The binder covers a patch where the end of a target helix and its adjoining loop lie beside several strands, mixing nonpolar side chains with exposed backbone and polar groups. The target is a gamma-glutamylcyclotransferase AIG2-like domain-containing protein, possibly just one domain of it.

Target sequence: MMYFGYGSNLDWNDWKAYCERNGSTPDGLTEIEPAWVLGHNLKFHYHSTGRKGGAADVVPLNHYHATPGALFDLDEEGWRLMNMKEGTKGGYYEQKEVMVVRPNGEIITALTYVVCEDKIKPHYTQPTEEYAGLIQRGLLNRGLPDTGLAHSMNGTWEAPVIEHLFVYGTLMRGEVRHGELSPHIESIQDGSMHGVLYDLDHYPGIKTGEGLVYGELIKMNDVESCLNTMDSIEGFYGYGNKNSLYERTIVPVQTNQGVQWAWTYVYSGRLEDKTRIESGRWKMRSY

The starting design is a 65-residue minibinder: MSAYLEYFFSILAQSLGERDKDGKYLKPGSPEFRKFIRSQVKENPQMYKGKKSEIDKYLEELKKR

All structures here are modelled, and every effect on binding comes from calculation, not experiment. Each candidate is made from the best design so far, called the reference, and compared with it. Edited positions always belong to the binder.

What happens with I to V at position 11 and S to H at position 15?

Prediction: The pair is computed to be strongly unfavorable, with no reliable pose. In the reference, I11 rests against the target's V259 and W261, while S15 hydrogen-bonds to the backbone of L140 and touches G143. Valine may leave a gap, or histidine may crowd the backbone.

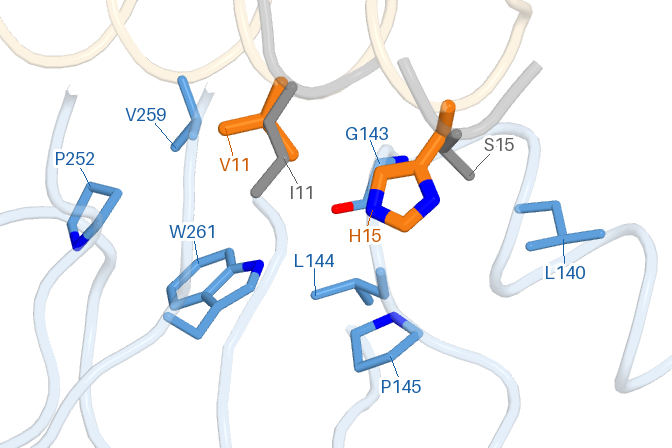
I to V at 11 and S to H at 15, with old side chains gray, new ones orange and target residues, including L140, G143, V259 and W261, blue. Dashes in these pictures mark polar contacts in a single prediction; only those that persist from model to model count as bonds in the text.

How about L to K at position 12 with S to D at position 15?

Prediction: The computed effect is very unfavorable, and the binder cannot be placed with confidence. L12 lies against the target's N141 and R142. Lysine there could repel the arginine, while aspartate at 15 may sit poorly near backbone carbonyls.

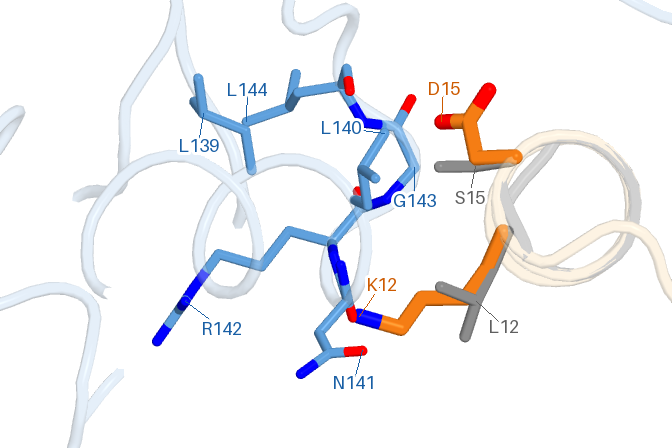
L to K at 12 and S to D at 15, overlaid on the earlier pose beside target residues L139 to L144.

What comes of Y to F at position 7 and S to A at position 15?

Prediction: This candidate is computed to be highly unfavorable, its pose uncertain. Y7 hydrogen-bonds to the target's S192 and contacts H194, P252 and Q254. Phenylalanine keeps the ring without a polar group to satisfy those neighbors, a possible cost, though position 15 loses its hydroxyl too.

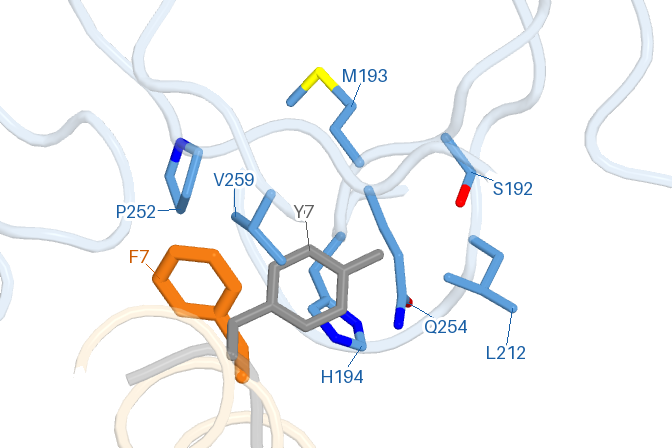
Y to F at 7, near target S192, H194, P252 and Q254.

What does Y to K at position 4 do?

Prediction: It is computed to be unfavorable. Y4 touches the target's P103, whereas lysine finds no lasting partner and the binder shifts. I11 gains contact with target P252 and Q254, but binder M1 loses its hydrogen bond to E210 and Y7 its bond to the S192 backbone. A charged side chain may anchor this end poorly.

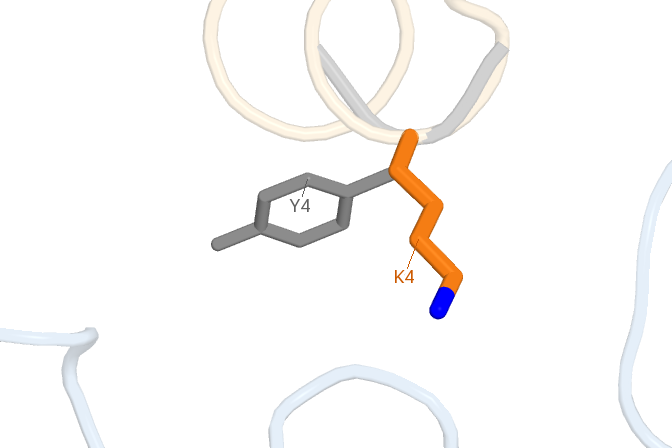
Y to K at 4, with the old binder overlaid on the new pose and no target residue near enough to draw.

And K to M at position 49?

Prediction: The edit comes out unfavorable in the calculation. K49, in a binder loop, leans on the target's T30, and methionine holds no steady contact. This polar edge may suit a charged side chain better.

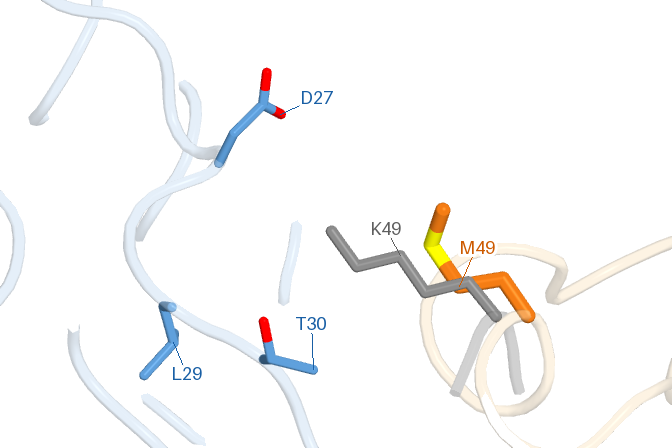
K to M at 49, near target D27, L29 and T30.

How does L to V at position 16 fare?

Prediction: It is computed to be severely unfavorable, leaving no dependable pose. L16 reaches the target's L140 and N141. Valine is also nonpolar, but is probably too short to cover them.

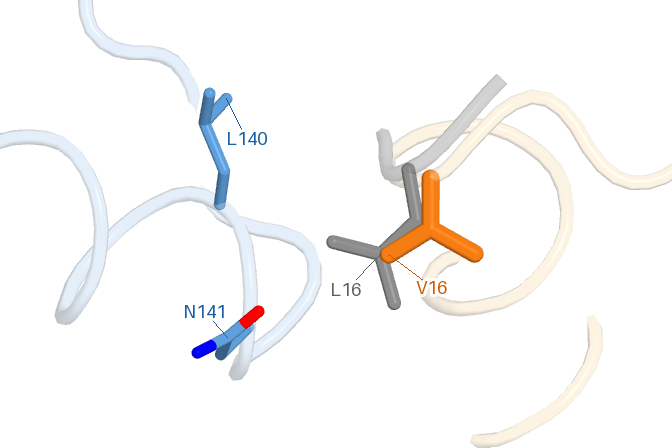
L to V at 16, beside target L140 and N141.

What follows from M to A at position 1 and F to N at position 8?

Prediction: A strongly unfavorable result is computed, with no trustworthy placement. M1 bonds to the target's E210 through its backbone, which alanine could also do. F8 lies against P34 and R142, so replacing its broad ring with a small amide is the likelier cause, though this is not isolated.

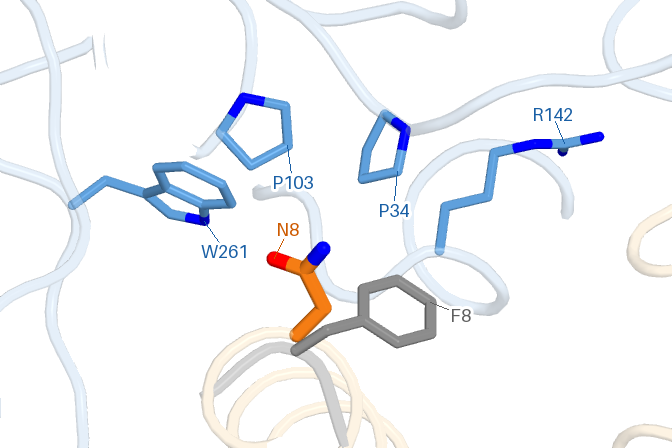
F to N at 8, among target P34, P103, R142 and W261.

What about M to E at position 1 with I to T at position 11?

Prediction: Together they are computed to be very unfavorable, and the pose is unresolved. Glutamate could repel the target's E210, while threonine brings a hydroxyl to the nonpolar surface of V259 and W261. Either could be responsible.

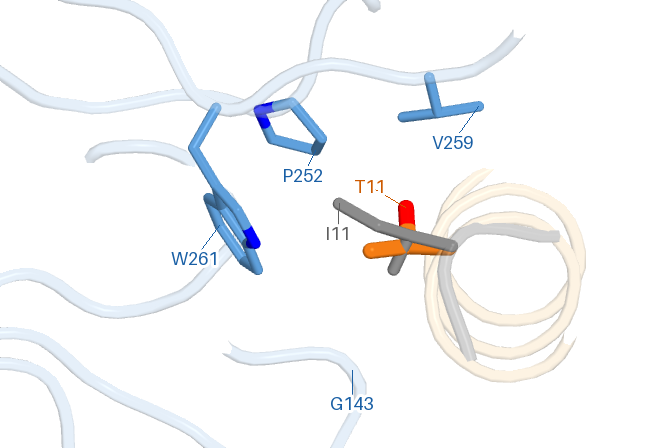
I to T at 11, overlaid on the earlier pose near target G143, P252, V259 and W261.

What is the effect of Y to T at position 7 and S to A at position 15?

Prediction: The combination is computed to be favorable and becomes the reference. T7 gives up tyrosine's bonds to the target's S192, hydrogen-bonds to H194 instead and still touches P252. A15 loses the bond to L140 but stays against G143. The candidate with F7 also has A15, so threonine is preferred to phenylalanine here, perhaps for its hydroxyl. How the two edits share the gain is unknown.

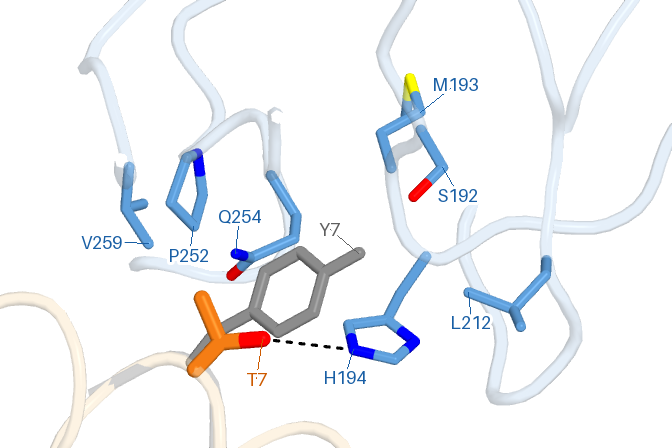
Y to T at 7, near target S192, H194, P252 and Q254.

How do A to S at position 3 and F to Y at position 8 fare?

Prediction: They are computed to be highly unfavorable, with no convincing pose. A3 nestles against the target's H194 and bonds to it through the backbone, while F8 meets P34 and R142. Each edit adds a hydroxyl, for which there may be no room or partner.

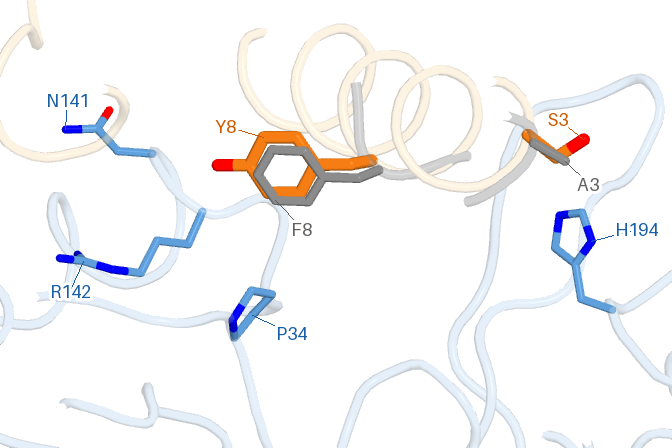
A to S at 3 and F to Y at 8, with target P34, R142 and H194.

What happens with F to D at position 8 and I to T at position 11?

Prediction: The calculation finds this strongly unfavorable and settles on no reliable pose. Aspartate might pair with the target's R142, but both edits remove nonpolar surface, plausibly needed against P34, V259 and W261.

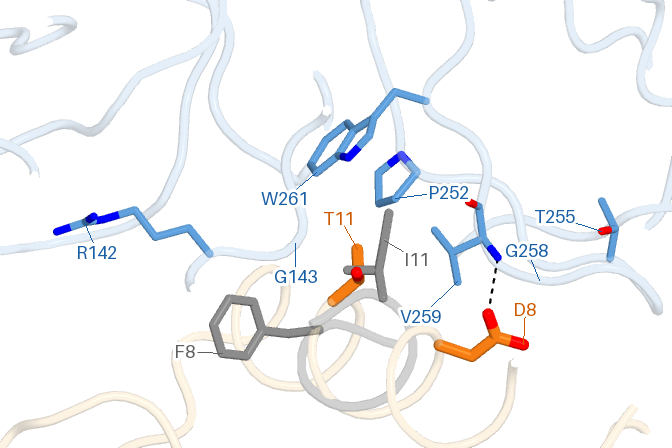
F to D at 8 and I to T at 11, near target R142, V259 and W261.

And I to A at position 11 with Y to F at position 25?

Prediction: The pair is computed to be very unfavorable. A11 keeps contact with the target's V259 but no longer reaches W261. Y25 rests on G258, whereas F25 only grazes Q257. Both positions lose contact, so neither can take the blame alone.

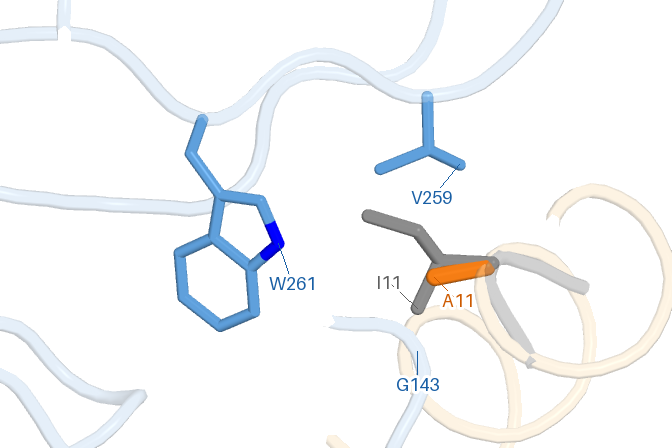
I to A at 11, beside target G143, V259 and W261.

What comes of I to G at position 11 and L to F at position 12?

Prediction: A severely unfavorable effect is computed, and the pose is in doubt. Glycine removes the side chain facing the target's V259 and W261 and tends to loosen helices. Phenylalanine may be too bulky beside N141 and R142.

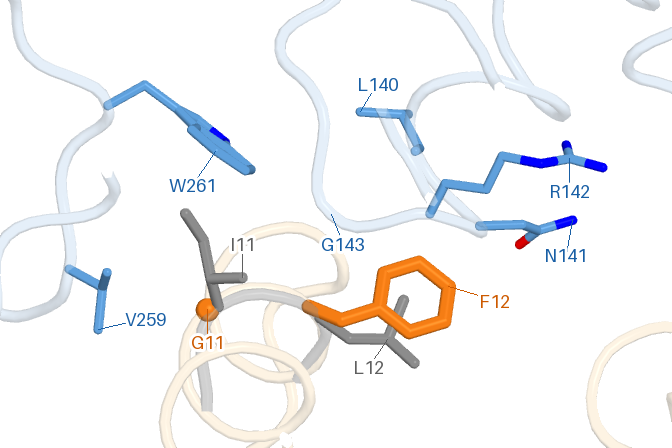
I to G at 11 and L to F at 12, overlaid on the earlier pose near target N141, R142, V259 and W261.

What about A to V at position 3 and K to Q at position 51?

Prediction: This is computed to be strongly unfavorable, without a credible pose. Valine may crowd the close approach of A3 to the target's H194, and glutamine may not reproduce the hydrogen bond from K51 to the backbone of I32.

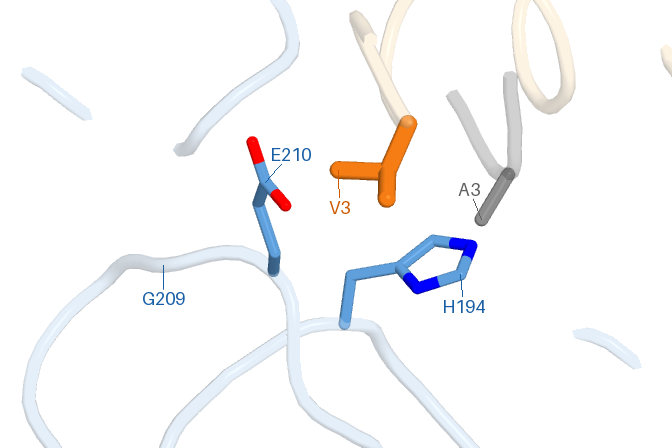
A to V at 3, near target H194, G209 and E210.

What does M to I at position 47 do?

Prediction: It is computed to be strongly favorable, and is carried forward. M47 touches the target's R142, and isoleucine keeps that contact while adding E31. Its stiffer, branched side chain may fit better against the carbon portions of these charged residues.

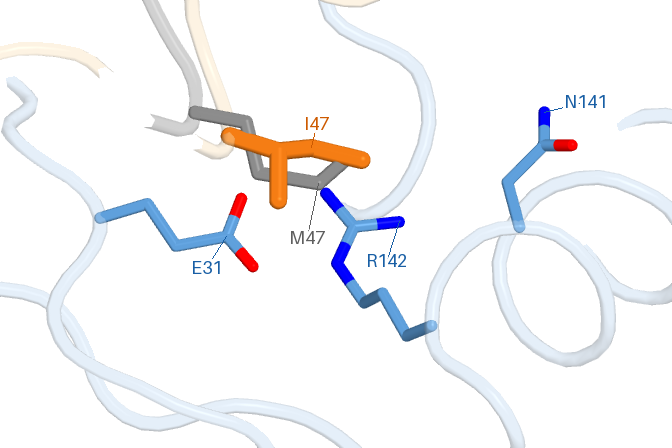
M to I at 47, beside target E31, N141 and R142.

How about Y to M at position 4 with L to V at position 12?

Prediction: The computed effect is favorable, and both edits are kept. In the reference, Y4 touches the target's N104 and H194 and bonds to the G209 backbone, while M4 retains only H194. V12 lets go of N141 but stays against R142 and G143. Binder T7 gains contact with Q254, and I11 with G143. Smaller side chains may let the helix settle closer, but neither edit is tested alone.

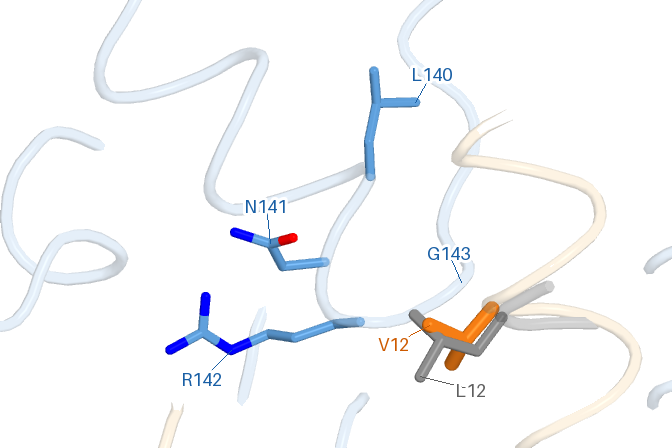
L to V at 12, beside target L140, N141, R142 and G143.

This candidate is the best overall. With M4, T7, V12, A15 and I47, it has a confidently modelled interface and is predicted to bind far better than the start.

Its sequence is: MSAMLETFFSIVAQALGERDKDGKYLKPGSPEFRKFIRSQVKENPQIYKGKKSEIDKYLEELKKR

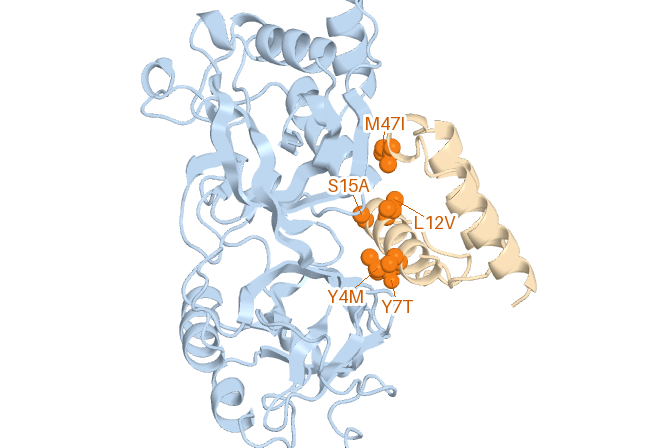
The final complex, with the target pale blue, the binder pale orange and side chains that differ from the start as orange spheres.

What does this target want from a binder?

The predictions favor a largely nonpolar face on the binder's first helix: F8 against target P34, I11 against V259 and W261, and the full reach of L16 to L140. Compact residues suit positions 3, 12 and 15, near target H194, R142 and G143, and uncharged methionine serves at 4. Hydrogen bonds complete the interface, from binder T7 to H194 and Q254, Q14 to the V259 backbone and K51 to the I32 backbone. In the binder's loop, isoleucine at 47, against E31 and R142, gives the clearest single gain.

The predictions disfavor lysine at 4, valine at 16 and methionine at 49. They also caution against shrinking 11, making 8 or 11 polar, and adding bulk or charge at 12 and 15, or bulk at 3, although those lessons rest on paired edits.